# A nanobody against a GntR family regulator

An aspartate sits among valines on a helix of the target, a GntR family transcriptional regulator from Propionibacteriales, placing a negative charge beside a nonpolar patch.

Target sequence: MSTPAPSDLPALRLDPASALPVAEQIQVQVVDLVTSGVLPPGRRLPPVRTLAATLGVAPGTVAKAYRGLEQEGFVETAGRNGTVVADQRVEATARTRQQLRAVLQPLLDEGMSSAEVLRLVRSVLGG

Starting nanobody: QVQLQESGGGLVQSGGSLRLSCAASRNISILLIMGWYRQAPGNQRELVASIFRGDSTNYVDSVKGRFTISRDIAENTVYLQMNSLNPEDTAVYYCKGITKGFGVFNYYWGKGTQVTVSS

Co-folded model of the target and the binder:
Amino acid sequence: MSTPAPSDLPALRLDPASALPVAEQIQVQVVDLVTSGVLPPGRRLPPVRTLAATLGVAPGTVAKAYRGLEQEGFVETAGRNGTVVADQRVEATARTRQQLRAVLQPLLDEGMSSAEVLRLVRSVLGG
Amino acid sequence: QVQLQESGGGLVQSGGSLRLSCAASRNISILLIMGWYRQAPGNQRELVASIFRGDSTNYVDSVKGRFTISRDIAENTVYLQMNSLNPEDTAVYYCKGITKGFGVFNYYWGKGTQVTVSS
């Protein structure tokens, strides 16, 4: 519980007037730093309570943000070592997922249901 | 999918100014963050400035007071006004944007524009 690294995220700020939930504001800024290489693979993020104190938010909010980052493959939980930046080369599947979403989003925007999208995908694969 | 295209780079004398533009292929109001990064030869890429969807901004200390990030939603463009340039500002400048779709974050890079500041 002794890893003070909040200065390692000096660009991370919250906008209380934003419609974006606080956890997502944290997530998008960490994603920005990770995907730019400012936070390299293996870099330790601040402990949840440390970042929460720095940002003036509940620890649960930061924990939610870290969990979302892990679910998307940007960070990984290293047990007692806390949360670290994941190796983005190993996360090539995450980038492929992003590209697939970009193809599918216009279909949803045109009113196609998720079920219809899945049916379309199945037909392309079974084709 | 968002395509970003930088322009406005070039050669400028120390003390001079440049304005970089980053034109987006889609409405920039959907971007949660847009920002400028730079990378000089042999160095790690560094953040220069960010602008959030609500127009709050953030700058690295070395450019505060000299650089201004802004956006024009009608022109679908993000700008970086760079004043009082010095040779340490020489780098390739990249535009970046982040969206969220289908519950996941997506990010996009421009191809970069060279800024060279001569002494």

All structures and outcomes here are computed predictions, not measurements. Numbering runs sequentially along each chain, rather than following an antibody scheme, and every mutation is in the binder.

That aspartate, target Asp32, forms a salt bridge with binder Lys96 and a hydrogen bond with binder Tyr37. Beside it, Ile98 and Phe105 of the binder's CDR3 loop cover target Val28 and Val31, while CDR2 reaches the target's N-terminal loop.

## The edges of the site

Does a variant with serine 56 to proline and tyrosine 107 to glycine gain or lose affinity? It loses predicted affinity, so the starting design stays. Tyr107 rests against target Thr35, whereas glycine has no side chain and makes a backbone hydrogen bond to target Gln98. Pro56 only grazes target Arg13. New contacts appear near the target's C-terminus, but apparently do not compensate.

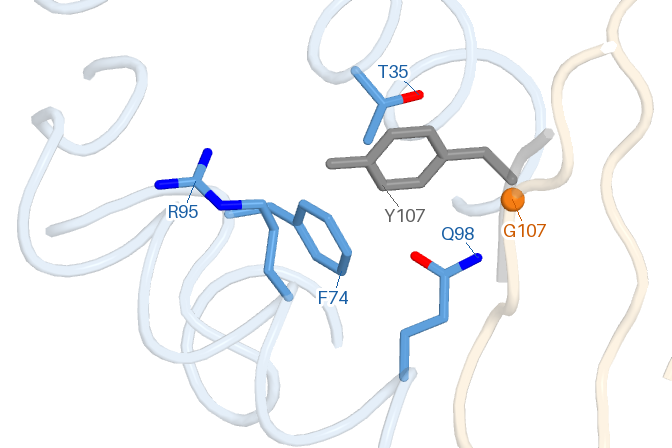
Tyrosine 107 to glycine near target Thr35 and Gln98, with the old side chain gray, the new residue orange and target residues blue. In every panel, a dashed line is a polar contact in that particular model; the description keeps to bonds found in a majority of the models.

Is mutating asparagine 58 to tyrosine and phenylalanine 102 to arginine deleterious to binding? No, it is predicted to be advantageous, and both mutations carry forward. Tyr58 gives up a hydrogen bond to the backbone of target Ala11 but still lies against Ala11 and Arg13. Position 102 has no lasting contact before or after. Broader packing by the ring or a more polar exposed surface could explain the gain.

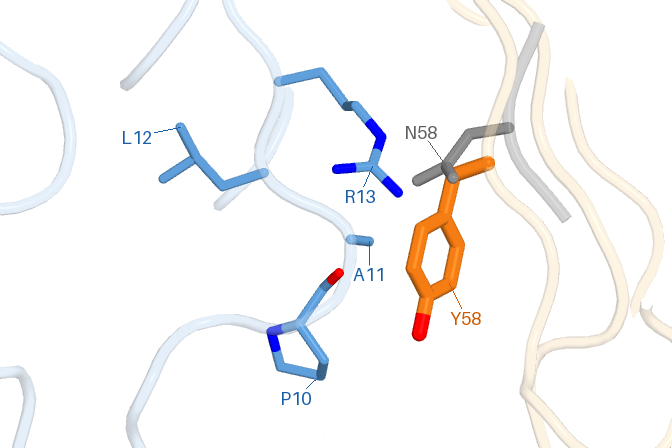
Asparagine 58 to tyrosine beside target Ala11 and Arg13.

## The helix face and neighboring loop

Does mutating leucine 32 to isoleucine, isoleucine 33 to tyrosine, phenylalanine 105 to tryptophan and tyrosine 107 to serine leave binding intact? No, predicted binding is severely impaired, and the variant is dropped. Phe105 fits against target Gln27, Val28, Val31 and Glu72; the bulkier tryptophan meets target Phe74 instead. Tyr33 reaches target Val28, but Ile32 leaves it, and Ser107 scarcely reaches target Thr35. Lost packing along the helix is the likely cost.

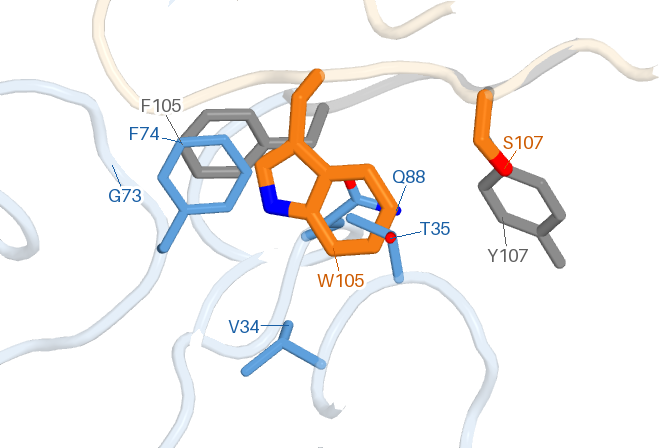
Phenylalanine 105 to tryptophan and tyrosine 107 to serine near target Thr35 and Phe74, with the old binder overlaid on the new pose.

Does a variant with isoleucine 33 to leucine and arginine 53 to serine gain or lose affinity? It gains predicted affinity and becomes the best design so far. Ile33 only skims the helix, while leucine, branching farther from the backbone, settles against target Gln29 and Asp32. Ser53 hydrogen-bonds to target Ser18, where arginine has no stable partner, and binder Phe52 picks up target Gln25. Either mutation, or both, may be responsible.

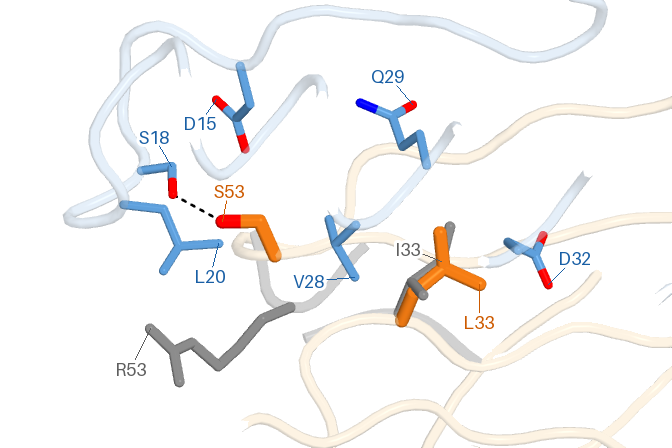
Isoleucine 33 to leucine and arginine 53 to serine near target Ser18, Gln29 and Asp32.

Is mutating leucine 32 to threonine, phenylalanine 52 to tyrosine, tyrosine 58 to lysine and arginine 102 to lysine deleterious? Yes, it is predicted to be, and none is kept. Thr32 retains target Val28 but loses Leu20. Tyr52 gains hydrogen bonds to target Gln29 and the Arg13 backbone while leaving Asp15 and Val28. Lys58 trades packing against target Ala11 for a hydrogen bond to its backbone, and Lys102 stays free. The new polar contacts seem not to repay the lost packing.

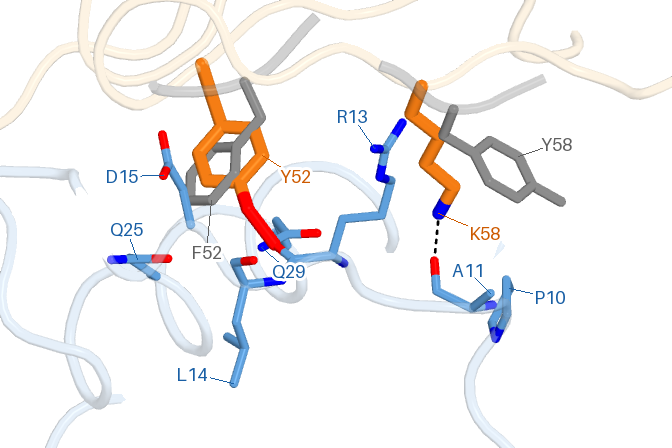
Phenylalanine 52 to tyrosine and tyrosine 58 to lysine near target Ala11, Arg13 and Gln29.

## The polar rim

Does mutating isoleucine 30 to leucine and tyrosine 107 to isoleucine leave binding intact? Yes, predicted binding is essentially untouched, and the best design so far stays. Position 30 makes no stable contact either way. Ile107 keeps target Thr35 and adds Val31, suggesting that an aliphatic side chain can stand in for the ring.

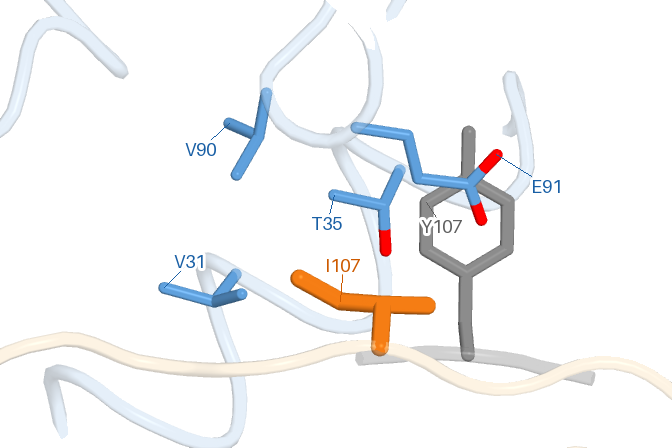
Tyrosine 107 to isoleucine beside target Val31 and Thr35.

Does a variant with aspartate 55 to glycine and lysine 100 to arginine gain or lose affinity? Neither; computed affinity is about the same, and the pair is set aside. The backbones of Gly55 and Ser56 now hydrogen-bond to target Asp15. Arg100 keeps lysine's salt bridge to target Glu24 and also reaches Glu72. Such bonds may earn little because they replace interactions with water.

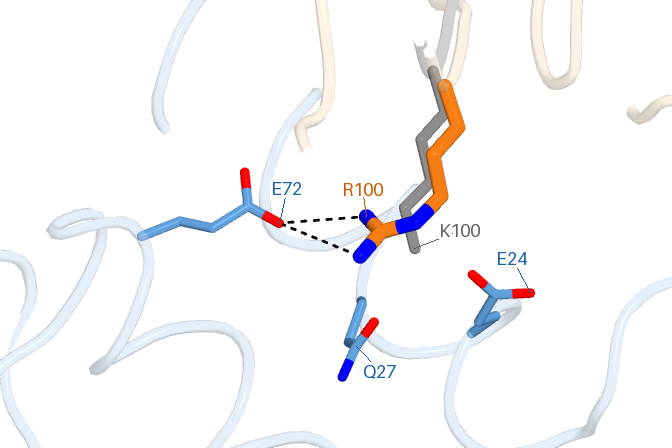
Lysine 100 to arginine near target Glu24, Gln27 and Glu72.

Is pairing isoleucine 30 to leucine with lysine 100 to arginine deleterious? No, it is predicted to be neutral, and the pair is not adopted. Leu30 again finds no partner, and Arg100 again spans target Glu24 and Glu72 without evident benefit.

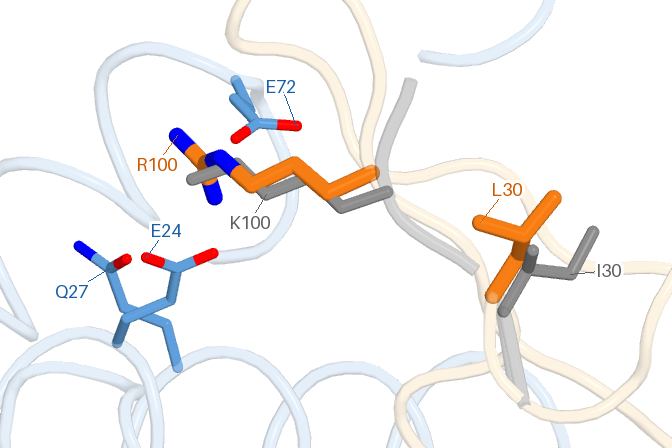
Lysine 100 to arginine and isoleucine 30 to leucine, with target Glu24 and Glu72.

Does mutating phenylalanine 52 to tyrosine, tyrosine 58 to valine, arginine 102 to isoleucine and tyrosine 107 to glutamate leave binding intact? No, it greatly impairs modelled binding, and the variant is discarded. Tyr52 again exchanges packing against target Asp15 and Val28 for hydrogen bonds, while the short Val58 only brushes target Ala11. Ile102 meets target Arg101, and Glu107 hydrogen-bonds to target Thr35. Thinner CDR2 packing and a charge near the nonpolar patch may both contribute.

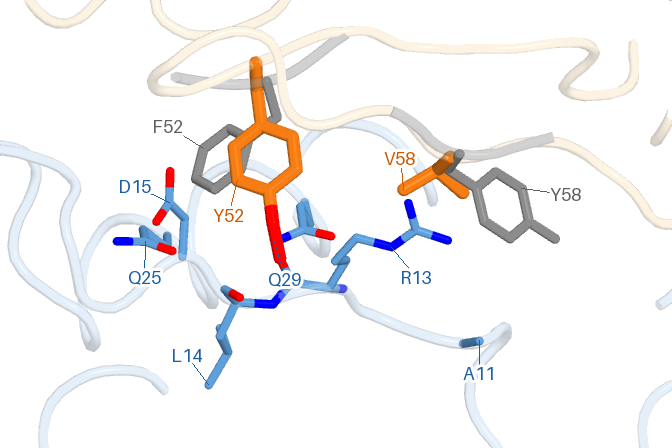
Phenylalanine 52 to tyrosine and tyrosine 58 to valine near target Ala11, Arg13 and Gln29, with the old binder overlaid on the new pose.

## The valine patch and the CDR3 tip

Does a variant with serine 56 to alanine, isoleucine 98 to valine, glycine 103 to proline and phenylalanine 105 to asparagine gain or lose affinity? It loses a great deal of predicted affinity and is rejected. It cannot be placed reliably on the target, so its contacts are unknown. Shrinking Ile98 and making position 105 polar plausibly uncovers target Val28 and Val31, though the other mutations may matter too.

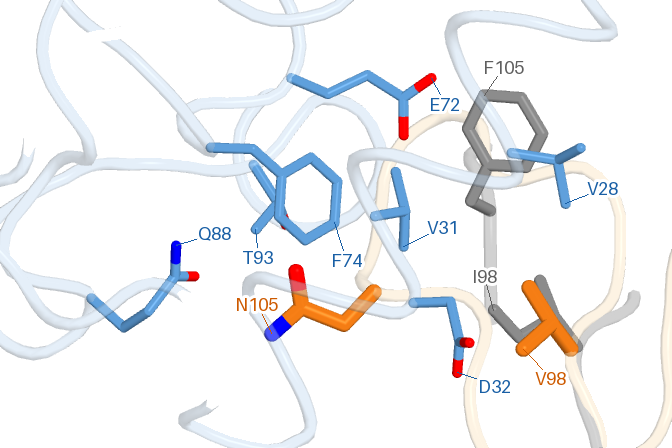
Phenylalanine 105 to asparagine and isoleucine 98 to valine near target Val28 and Val31, with the variant overlaid on the earlier pose.

Is mutating leucine 33 to phenylalanine and phenylalanine 52 to glycine deleterious? Yes, strongly so in the prediction, and neither is kept. Leu33 and Phe52 both lean on target Gln29, but the variant has no dependable bound arrangement. A ring at 33 might crowd the helix, while glycine at 52 might leave a gap.

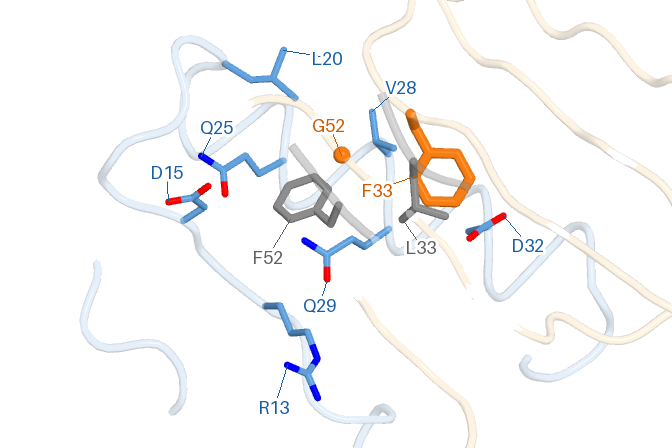
Phenylalanine 52 to glycine and leucine 33 to phenylalanine near target Val28, Gln29 and Asp32.

Does mutating arginine 102 to serine and glycine 103 to valine leave binding intact? No, it impairs predicted binding, and the best design so far stands. Arg102 grazes target Gln98, whereas Ser102 hydrogen-bonds to target Gln105. Position 103 only skims target Glu72 either way. These contacts do not explain the loss; the loop may need glycine's flexibility.

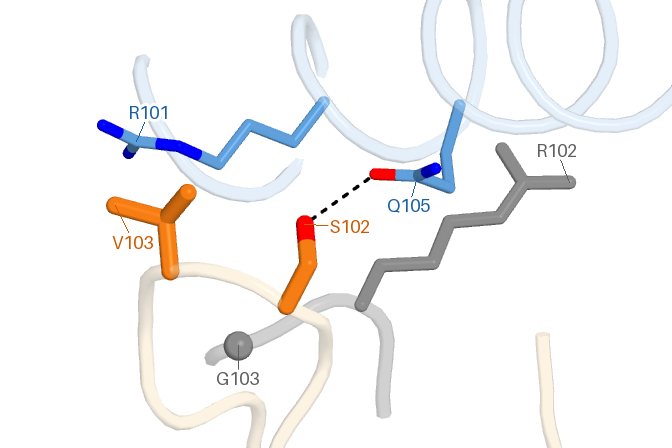
Glycine 103 to valine and arginine 102 to serine near target Arg101 and Gln105.

Does a variant with tyrosine 58 to phenylalanine and isoleucine 98 to proline gain or lose affinity? Its predicted affinity falls sharply, and it is dropped. No trustworthy complex emerges. Position 58, beside target Ala11, loses only a hydroxyl, but proline restricts the backbone and replaces a side chain covering target Val28, Val31 and Asp32. It is the likelier cause, though not tested alone.

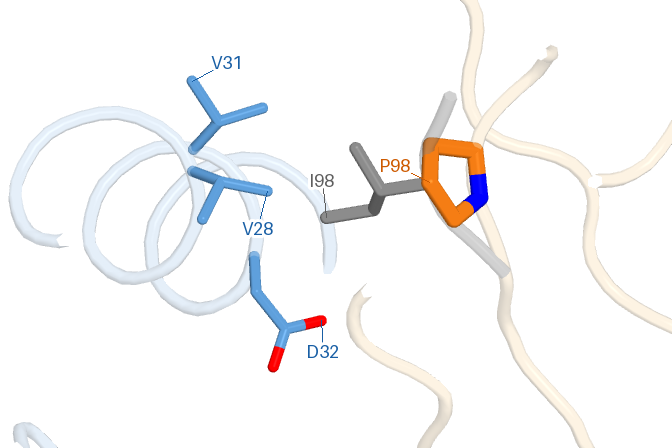
Isoleucine 98 to proline near target Val28, Val31 and Asp32, with the variant overlaid on the earlier pose.

Is mutating valine 104 to alanine and phenylalanine 105 to aspartate deleterious? Yes, it is predicted to be highly deleterious, and neither carries forward. Ala104 loosens the contact with target Ala94. Asp105 loses all of the ring's packing and the backbone hydrogen bond to target Glu72. A carboxylate probably suits neither the target's valines nor that glutamate.

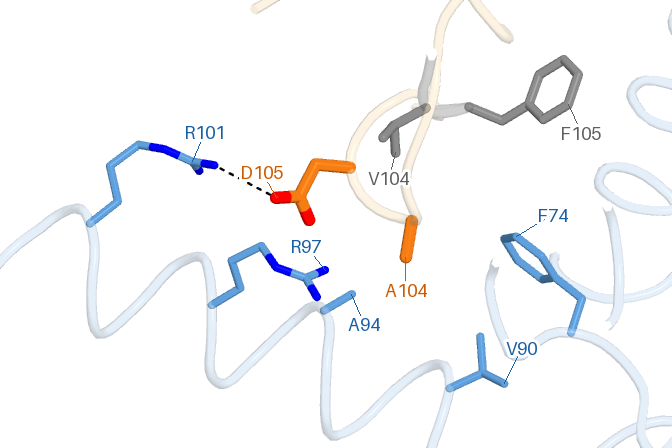
Phenylalanine 105 to aspartate and valine 104 to alanine near target Phe74 and Ala94, with the old binder overlaid on the new pose.

## CDR2 and CDR3 across the site

Does mutating phenylalanine 52 to leucine, aspartate 55 to glycine, lysine 100 to arginine and tyrosine 107 to isoleucine leave binding intact? Yes, and it improves predicted binding, making this the best design so far. Leu52 keeps target Asp15 and Gln29, leaves Gln25 and Val28, and gains Arg13. As before, Gly55 bonds to target Asp15, Arg100 bridges target Glu24 and Glu72, and Ile107 covers target Val31 and Thr35. Those three mutations appear earlier in neutral variants, so the gain may come from leucine or from the combination.

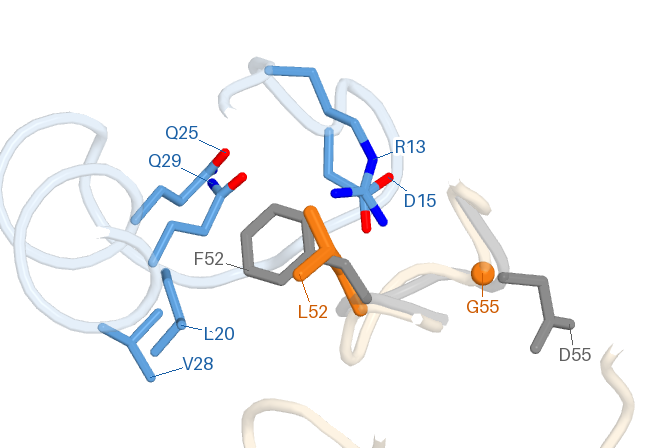
Phenylalanine 52 to leucine and aspartate 55 to glycine near target Arg13, Asp15 and Gln29.

Does a variant with leucine 32 to methionine, leucine 52 to lysine, serine 56 to tyrosine and threonine 57 to aspartate gain or lose affinity? It loses much predicted affinity and is rejected. Met32 preserves contact with target Leu20 and Val28, but Lys52 retains only target Gln29, and Asp57 has no partner. Tyr56 lies against target Arg13 and Asp15, yet the hydrogen bonds from binder Ser50 and Ser56 to Arg13 vanish. A loosened grip on the target loop is the probable cause.

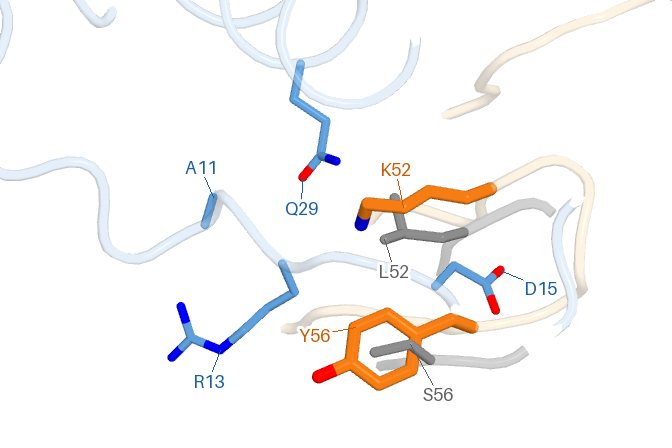
Leucine 52 to lysine and serine 56 to tyrosine near target Arg13, Asp15 and Gln29.

Is mutating tyrosine 58 to threonine and isoleucine 98 to tryptophan deleterious? Yes, predicted binding suffers greatly, and neither is kept. The variant's placement is too uncertain to assign contacts. Tryptophan may be too large for Ile98's place against target Val28, Val31 and Asp32, while threonine removes the ring lying on target Ala11 and Arg13.

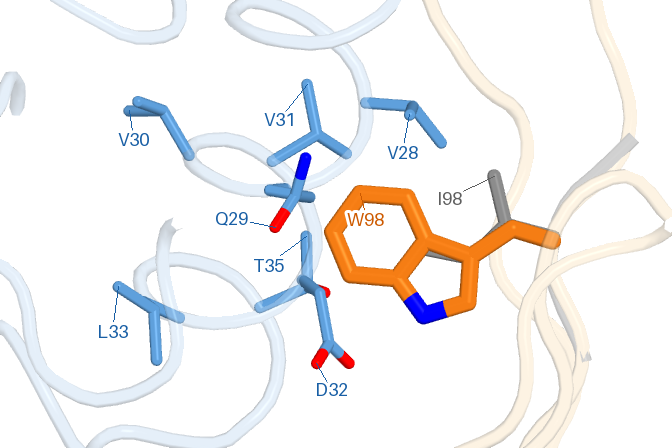
Isoleucine 98 to tryptophan near target Val28, Val31 and Asp32, with the variant overlaid on the earlier pose.

## The whole interface

The best design overall differs from the start by Leu33, Leu52, Ser53, Gly55, Tyr58, Arg100, Arg102 and Ile107. It is predicted to bind far better, with a confidently modelled interface.

Final sequence: QVQLQESGGGLVQSGGSLRLSCAASRNISILLLMGWYRQAPGNQRELVASILSGGSTYYVDSVKGRFTISRDIAENTVYLQMNSLNPEDTAVYYCKGITRGRGVFNIYWGKGTQVTVSS

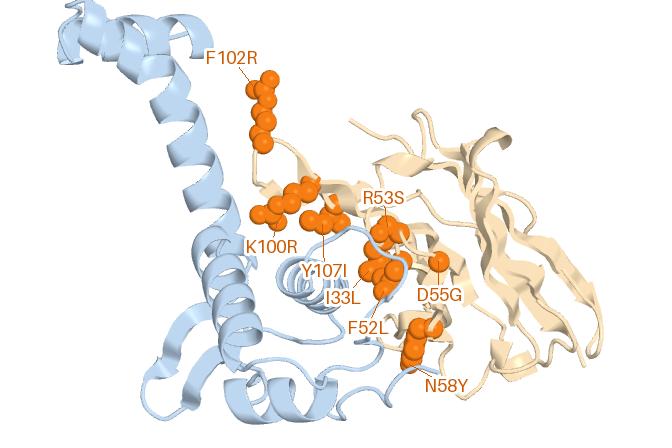
The final complex, with the target pale blue, the binder pale orange and side chains that differ from the start as orange spheres.

The predictions favor closely fitted nonpolar side chains over target Val28 and Val31, especially binder Ile98 and Phe105. Every variant changing either fares far worse, although always alongside other mutations. Leucines at binder positions 32 and 33, with isoleucine or tyrosine at 107, extend this packing. Binder Tyr37 and Lys96, never varied, supply polar partners for target Asp32.

Along the target loop, the favored binder has a hydrophobic residue at 52, tyrosine at 58, and small residues from 53 to 56 that hydrogen-bond to target Arg13, Asp15 and Ser18. Lysine or arginine at binder position 100 complements target Glu24.

The predictions argue against polar replacements at binder positions 52 and 105, oversized rings at 98 and 105, very small residues at 107, and replacing Gly103. Extra hydrogen bonds appear to be a poor trade when they cost packing.